# Designing a minibinder for a Bacteroidota hotdog fold thioesterase

Target, a hotdog fold thioesterase from Bacteroidota: MADSKKIWYADPTVESIEWMNANTLADSLHIRVTEIGSDYIKGTMPVDGRTKQPFGLLHGGASVALAETLGSIASFLMVNPDLFIGVGIEINANHIKAVTGGTVTGICKPIHAKGMNHIWEIRIFNDAEELVCISRFTCTIVSKARMLGK

Starting minibinder: SNKKYSFQEIINIFKHMAYVFGDDDSDQDEAVRLVKKYHKKGFDDDKNLEEMRKKMSKVFKDLADEMLEDVFDVVFRGR

The two are predicted to dock like this:
Amino acid sequence: MADSKKIWYADPTVESIEWMNANTLADSLHIRVTEIGSDYIKGTMPVDGRTKQPFGLLHGGASVALAETLGSIASFLMVNPDLFIGVGIEINANHIKAVTGGTVTGICKPIHAKGMNHIWEIRIFNDAEELVCISRFTCTIVSKARMLGK
Amino acid sequence: SNKKYSFQEIINIFKHMAYVFGDDDSDQDEAVRLVKKYHKKGFDDDKNLEEMRKKMSKVFKDLADEMLEDVFDVVFRGR
């Protein structure tokens, strides 16, 4: 009953936000948002030559890029895009299991998503649904005009 | 910017800002009340906008004053 209440500014769909990847790091790493729930988003990233480190494991930095991408999109969805933009301030991550292939799935949920500073938790899972990375991302909300020069 | 906001869009903007930057449903109600009040007084009068902004500042407790000024510039002044 109360769980149907969305936290997002509008009614986003995966299709309505696909433009955010074009010509970005997310596009280069093949990061895709796959689901937008009432208070979470999910995205995937392949584990292949674009995202691996020299020994054939998923690069920890690629996992962090997935986490930051999901958290940044989440903060963007929280606010009116005519007025505000989110800027990443801090991200941390603990890499728990090695991944050698397949796809990883990140699930981004709010720890605190009100006010000027949003804190997101991103959990990343392998194909066996085992946790491979836990990340916390802080995004600050600023006026779009002030950040982008009007 | 060149975007003009309809009265209903302004209501929706400030109601949602009260959700994000305020505390509870009474802040949303107050934001809507203020938009309606100043719509009747006129949004094209800077004195009205400044009065509205000061009152909205108390509704949007977690929003910095300079950011609220930016919102007013965009929504009411075409910036």

All structures and binding effects here are computed estimates that still need experimental confirmation.

## Trial 1: Y5W, M17L and V71K

Is there any predicted binding penalty from making Y5W, M17L and V71K in the starting binder?

Result: Yes, a large one. The starting design remains the baseline, the best design so far, against which each trial is compared.

In the baseline, binder Y5 hydrogen-bonds to target D82, M17 grazes target F84, and V71, in helix 4, rests against target L83 and F84. The variant cannot be placed on the target with confidence. Burying a charged lysine against those hydrophobic residues is a plausible cause, but tryptophan also removes the hydroxyl of Y5, and the effects cannot be separated.

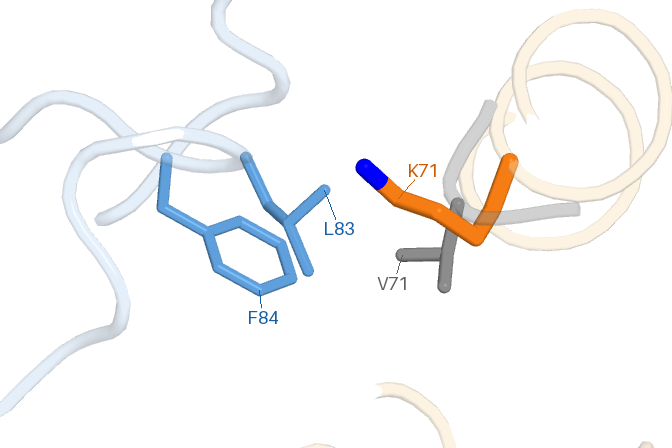
Binder V71K beside target L83 and F84, with the old side chain gray, the new one orange and target residues blue. These views use one predicted model apiece and draw its polar contacts as dashes; the text goes by what most predictions agree on, which may be fewer bonds.

## Trial 2: Y19M, L63E and M67N

Suppose someone swaps in Y19M, L63E and M67N. Would that be an upgrade for predicted binding?

Result: No, a downgrade, and the baseline stays.

Binder Y19 hydrogen-bonds through its backbone to target K114. Binder L63 lies against target F84 and M116, while M67 covers target M116, V142 and S143. No reliable binding arrangement emerges for the variant. Putting a charged glutamate and a short, polar asparagine on this largely nonpolar surface may cost packing, though no single replacement can be blamed.

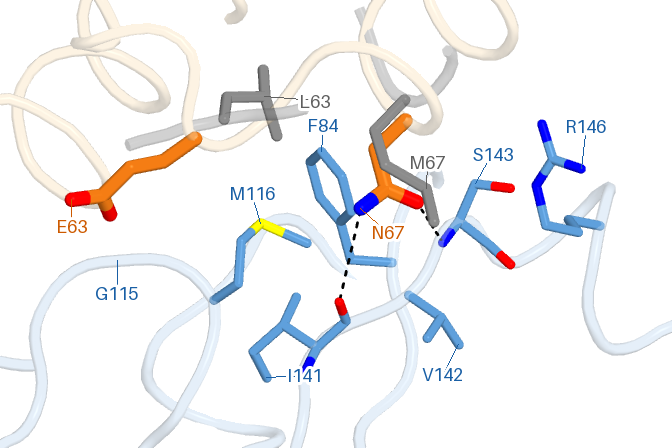
Binder M67N and L63E with target F84, M116, V142, S143 and nearby residues.

## Trial 3: V74N

Does V74N weaken or strengthen modelled binding to the target?

Result: It weakens it, so the baseline keeps V74.

This helix 4 valine touches target L83, and with asparagine the binder's placement becomes uncertain. The two side chains are similar in size, but an amide needs hydrogen-bond partners that a leucine side chain cannot supply. The position therefore seems to call for a nonpolar residue.

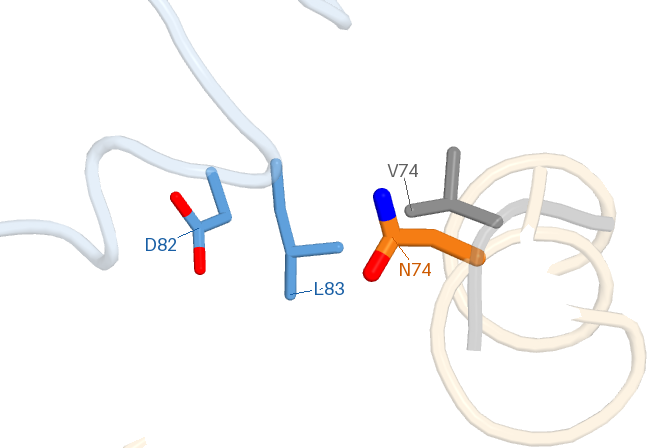
Binder V74N near target D82 and L83.

## Trial 4: M17W, L63W and R79Y

Is the variant with M17W, L63W and R79Y predicted to strengthen or weaken binding?

Result: It is predicted to weaken it, and is set aside.

Binder M17 and L63 both lie by target F84, with L63 also meeting target M116. The terminal R79 only brushes target K150. The variant has no dependable modelled position, so its contacts are unknown. Two bulky tryptophans may crowd the surface around F84, though R79Y could also contribute.

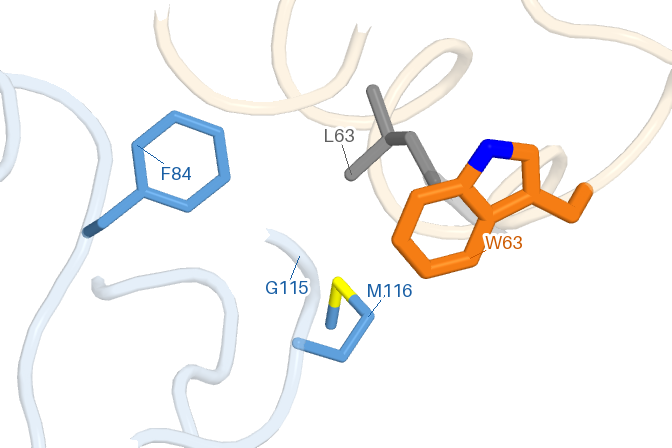
Binder L63W, with the variant laid onto the earlier design's pose, beside target F84, G115 and M116.

## Trial 5: K3Q, F21L and D70S

Is binding expected to be tighter or looser after K3Q, F21L and D70S?

Result: Much looser. The baseline is unchanged.

Binder K3 forms a salt bridge with target D82, and F21, in helix 1, sits against target F84, G115 and M116. Binder D70, in helix 4, hydrogen-bonds to target S143 and pairs with the positive charge of target R146. The replacements remove the charges behind both salt bridges along with an aromatic ring, and no convincing complex is found. Any of these losses could matter.

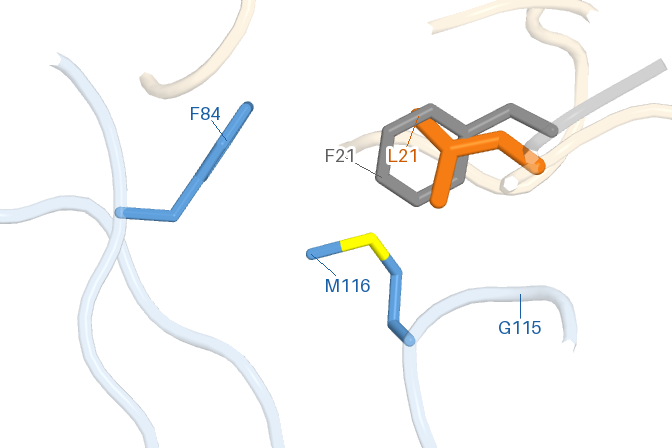
Binder F21L with target F84, G115 and M116.

## Trial 6: H16L

Would you expect H16L to favour or disfavour binding to the target?

Result: It is predicted to disfavour binding strongly, and is dropped.

Binder H16, in helix 1, leans on target Y9. Leucine could in principle pack against a tyrosine too, yet the variant finds no well-defined position on the target. This suggests that hydrophobicity alone is not enough here, and that the flat shape or polar nitrogens of histidine are useful.

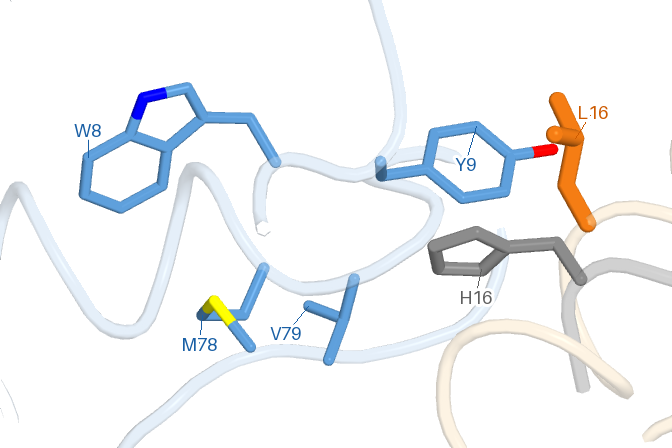
Binder H16L among target W8, Y9, M78 and V79.

## Trial 7: H16R

Is there any predicted binding penalty from H16R?

Result: None; it brings a bonus, and the R16 design becomes the baseline.

Arginine keeps the contact with target Y9 and adds hydrogen bonds to the backbone of target I7 and M78. Its long side chain ends in a flat group of hydrogen-bond donors, which probably explains why it succeeds where leucine does not.

Elsewhere, binder Y19 gains packing against target K114, and M67 against target R146. Binder Y5 loses its hydrogen bond to target D82 and V71 its contact with target L83, so neither interaction appears essential.

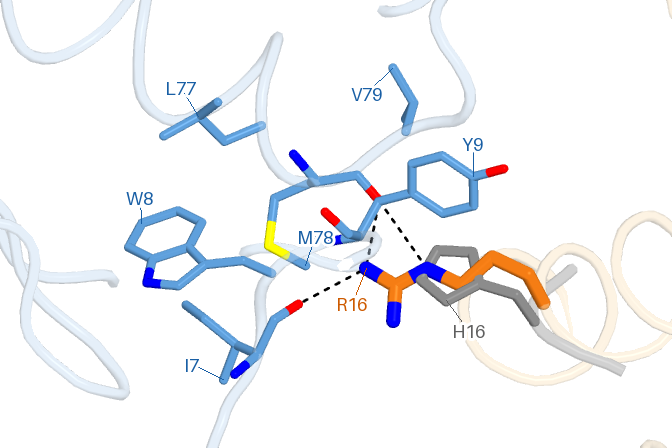
Binder H16R with target I7, Y9, M78 and neighbouring residues.

## Trial 8: D70A

Suppose someone swaps in D70A. Would predicted binding get an upgrade?

Result: No, a large downgrade. The baseline retains D70.

Alanine still touches target R146, but loses the salt bridge to it, as well as the hydrogen bond and packing with target S143. Nearby, binder E66 loses its backbone hydrogen bond to R146, and M67 no longer rests on that arginine. The aspartate's carboxylate seems both to bind directly and to keep R146 in place for the rest of helix 4.

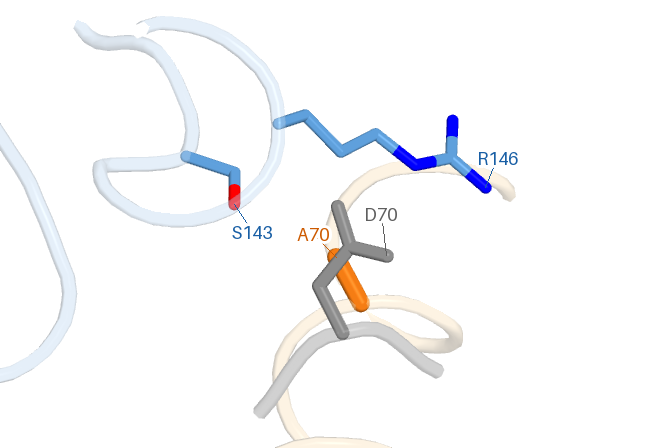
Binder D70A beside target S143 and R146.

## Trial 9: F21M

Does F21M weaken or strengthen computed binding?

Result: It weakens it greatly, so F21 stays.

The binder's phenylalanine lies across target F84, G115 and M116. Methionine is also hydrophobic, but with it the model cannot settle on how the proteins meet. A broad, rigid ring probably fits this surface better than a flexible chain. That reading also fits trial 5, where leucine takes this position alongside other replacements.

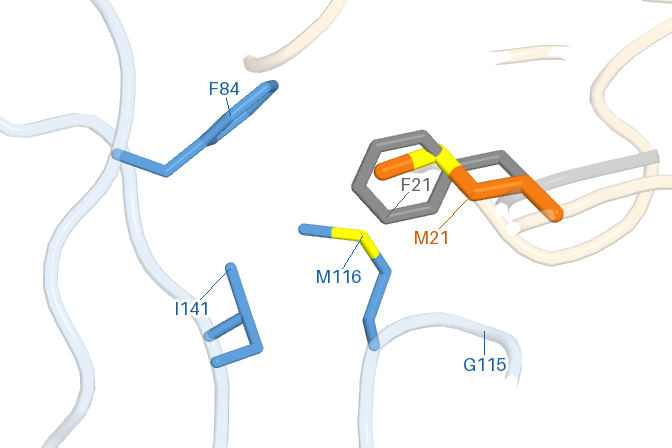
Binder F21M with target F84, G115, M116 and I141.

## Trial 10: E66N

Is the E66N variant predicted to strengthen or weaken binding to the target?

Result: It is predicted to weaken it, and the baseline keeps E66.

Binder E66, in helix 4, makes a backbone hydrogen bond with target R146. Asparagine preserves that bond and packs against the arginine, so the contacts do not explain the decline. Asparagine is shorter and less comfortable in a helix than glutamate, which might play a part.

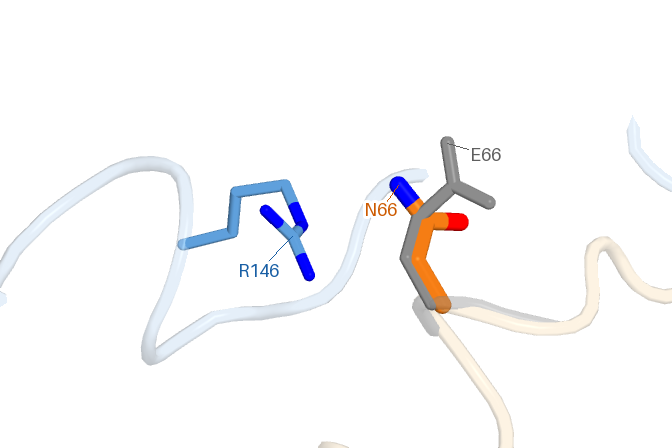
Binder E66N next to target R146.

## Trial 11: I13A, M67R and D70W

Is modelled binding tighter or looser after I13A, M67R and D70W?

Result: Far looser. None of the three is carried forward.

Binder I13, in helix 1, contacts target L83, while M67 spans target M116, V142, S143 and R146. Alanine shrinks the former, and arginine brings positive charge near R146 at the latter. Tryptophan removes the carboxylate with which D70 holds target S143 and R146. The variant's docking is uncertain. Given trial 8, losing D70 could be enough, but the other replacements may add to the damage.

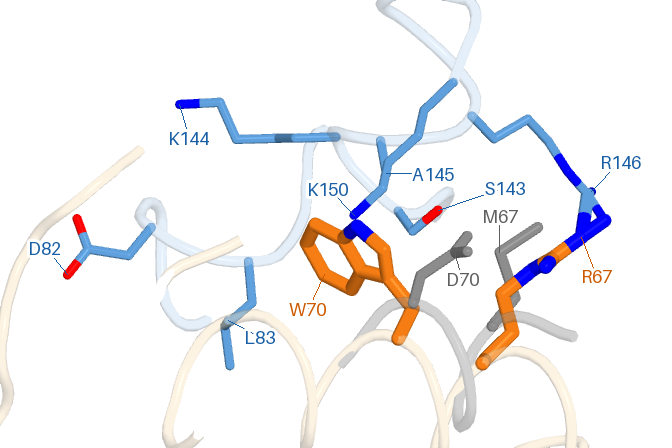
Binder M67R and D70W with target L83, S143, R146 and surrounding residues.

## Trial 12: V20N, Q28E and M67H

Would you say that V20N, Q28E and M67H together favour or disfavour binding?

Result: They are predicted to favour it strongly, and all three enter the baseline.

Binder N20, in helix 1, keeps valine's backbone-to-backbone hydrogen bond with target G115 and adds a hydrogen bond to the backbone of target M78. Binder H67 packs against target M116, V142 and S143 as methionine does, giving up the contact with R146 but gaining a hydrogen bond to the S143 backbone. Position 28, in helix 2, has no lasting target contact before or after. Binder F21 now also reaches target I141.

The new bonds to the target's backbone are a likely source of the gain, though no replacement is tested alone. Histidine may suit position 67 because it combines a packing surface with polar atoms. The asparagine and arginine tried there come with other replacements, so they cannot be compared with it directly.

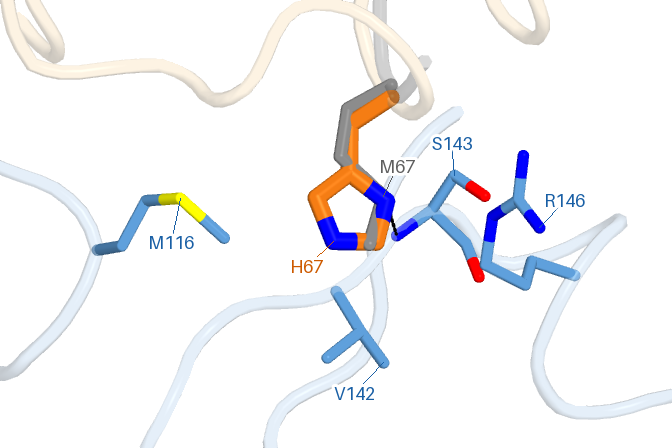
Binder M67H with target M116, V142, S143 and R146.

## Trial 13: I13K, D62T and D70Y

Is any binding penalty expected from I13K, D62T and D70Y?

Result: Yes, a heavy one, and the baseline holds.

Lysine puts a charge where binder I13 meets target L83. Threonine replaces D62, a binder loop residue lying against target G115, and tyrosine cannot reproduce the salt bridge from D70 to target R146. No trustworthy arrangement is obtained. The individual effects are unresolved, but every variant lacking D70 fares much worse in the predictions, whether the substitute is small or large.

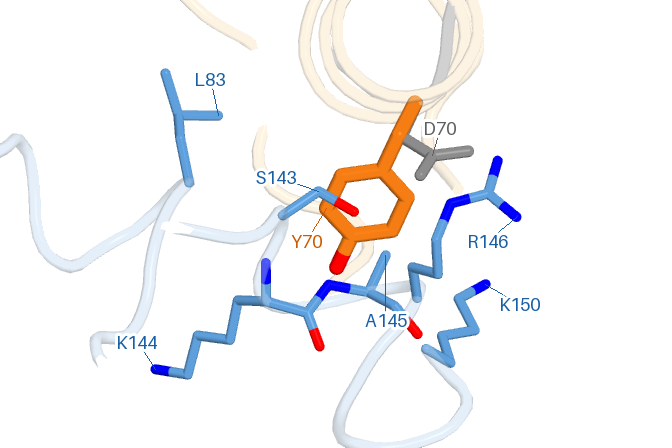
Binder D70Y, with the variant laid onto the earlier design's pose, near target L83, S143, R146 and adjacent residues.

## Trial 14: V59L

Suppose someone swaps in V59L. Would that upgrade predicted binding?

Result: No, it is more of a wash, and V59 is kept.

Neither valine nor leucine at this helix 3 position makes a steady contact with the target. A modest change between hydrophobic side chains apparently leaves the binding surface undisturbed.

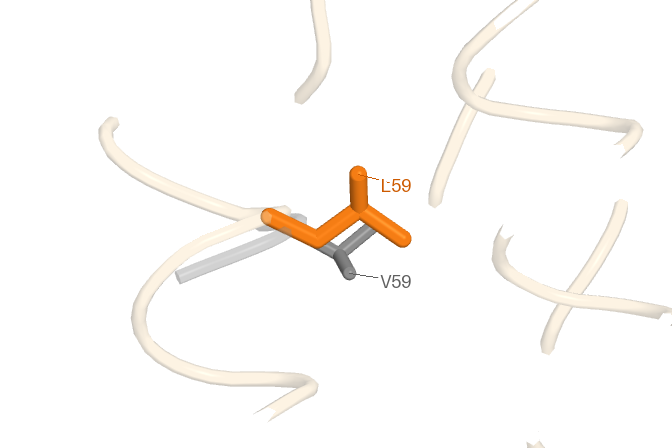
Binder V59L, with no target residue close enough to be drawn.

## Trial 15: K3E, E66R and R79V

Do K3E, E66R and R79V weaken or strengthen modelled binding?

Result: Neither; it holds about steady, and the baseline is retained.

Binder E3 loses lysine's salt bridge to target D82, while position 79 only skims target K150 either way. Binder R66 keeps the backbone hydrogen bond and packing with target R146, despite bringing two positive charges close together.

Unless the effects cancel, neither the K3 salt bridge nor a negative charge at position 66 is crucial. Lost charge is thus a doubtful explanation for E66N. Glutamate and arginine are both long and helix-friendly, which may matter more.

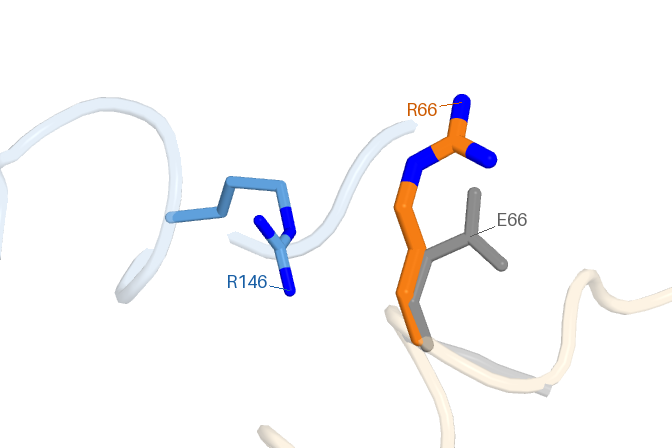
Binder E66R beside target R146.

## Trial 16: D62N

Is the D62N variant predicted to strengthen or weaken binding?

Result: It is predicted to strengthen it, and N62 joins the baseline.

Binder D62 packs against target G115, whereas asparagine only lightly touches target G115 and M116. These contacts do not account for the gain. A neutral amide may be easier than a carboxylate to shield partly from water. The threonine in trial 13 is also neutral, but losing D70 there could mask any benefit.

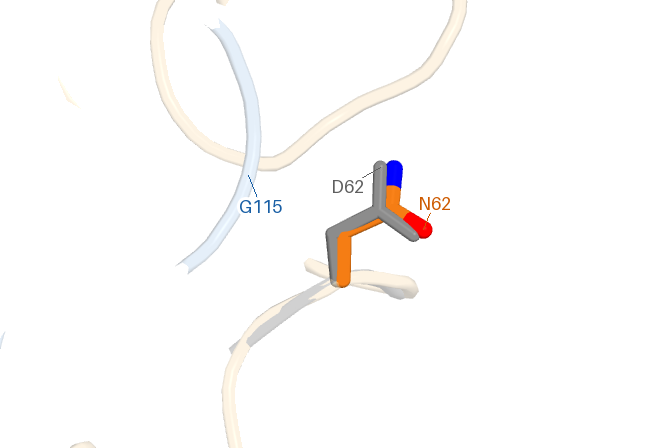
Binder D62N near target G115.

## The final design

The best design overall carries H16R, V20N, Q28E, D62N and M67H. It is predicted to bind far better than the starting design, and its interface is modelled with confidence.

Final sequence: SNKKYSFQEIINIFKRMAYNFGDDDSDEDEAVRLVKKYHKKGFDDDKNLEEMRKKMSKVFKNLADEHLEDVFDVVFRGR

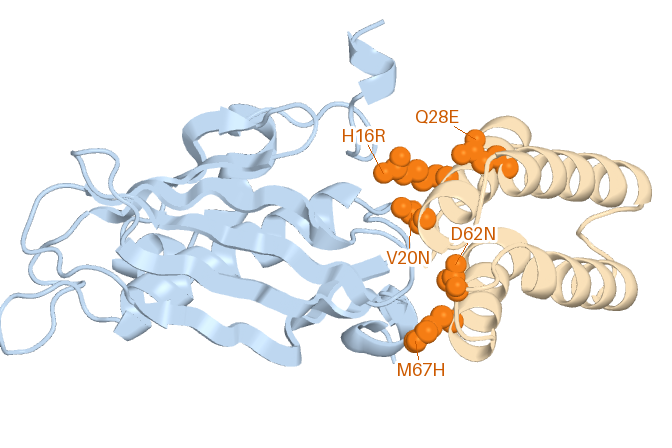
The final complex, with the target pale blue, the binder pale orange and side chains that differ from the start as orange spheres.

## What this target wants from a binder

The predictions favour a nonpolar centre covering target L83, F84 and M116. Binder F21 is best kept aromatic, and V74 nonpolar. Binder I13, M17, L63, A64 and V71 complete this surface, although none is tested alone.

Around that centre, the predictions favour well-placed polar groups. Binder position 70 needs the carboxylate of aspartate for target S143 and R146. Position 16 prefers arginine, which lies against target Y9 and reaches the backbone of target I7 and M78. Binder N20 and H67, favoured as part of a group, bond to the target's backbone at M78 and S143 respectively. Asparagine is preferred to aspartate at binder position 62, and position 66 appears to accept a long side chain of either charge. Binder positions 3, 59 and 79 look tolerant.

The predictions argue against replacing binder D70 or F21, and against leucine at 16 or asparagine at 66 or 74. More tentatively, since the evidence comes from combined replacements, they discourage charges and bulky tryptophans in the nonpolar centre.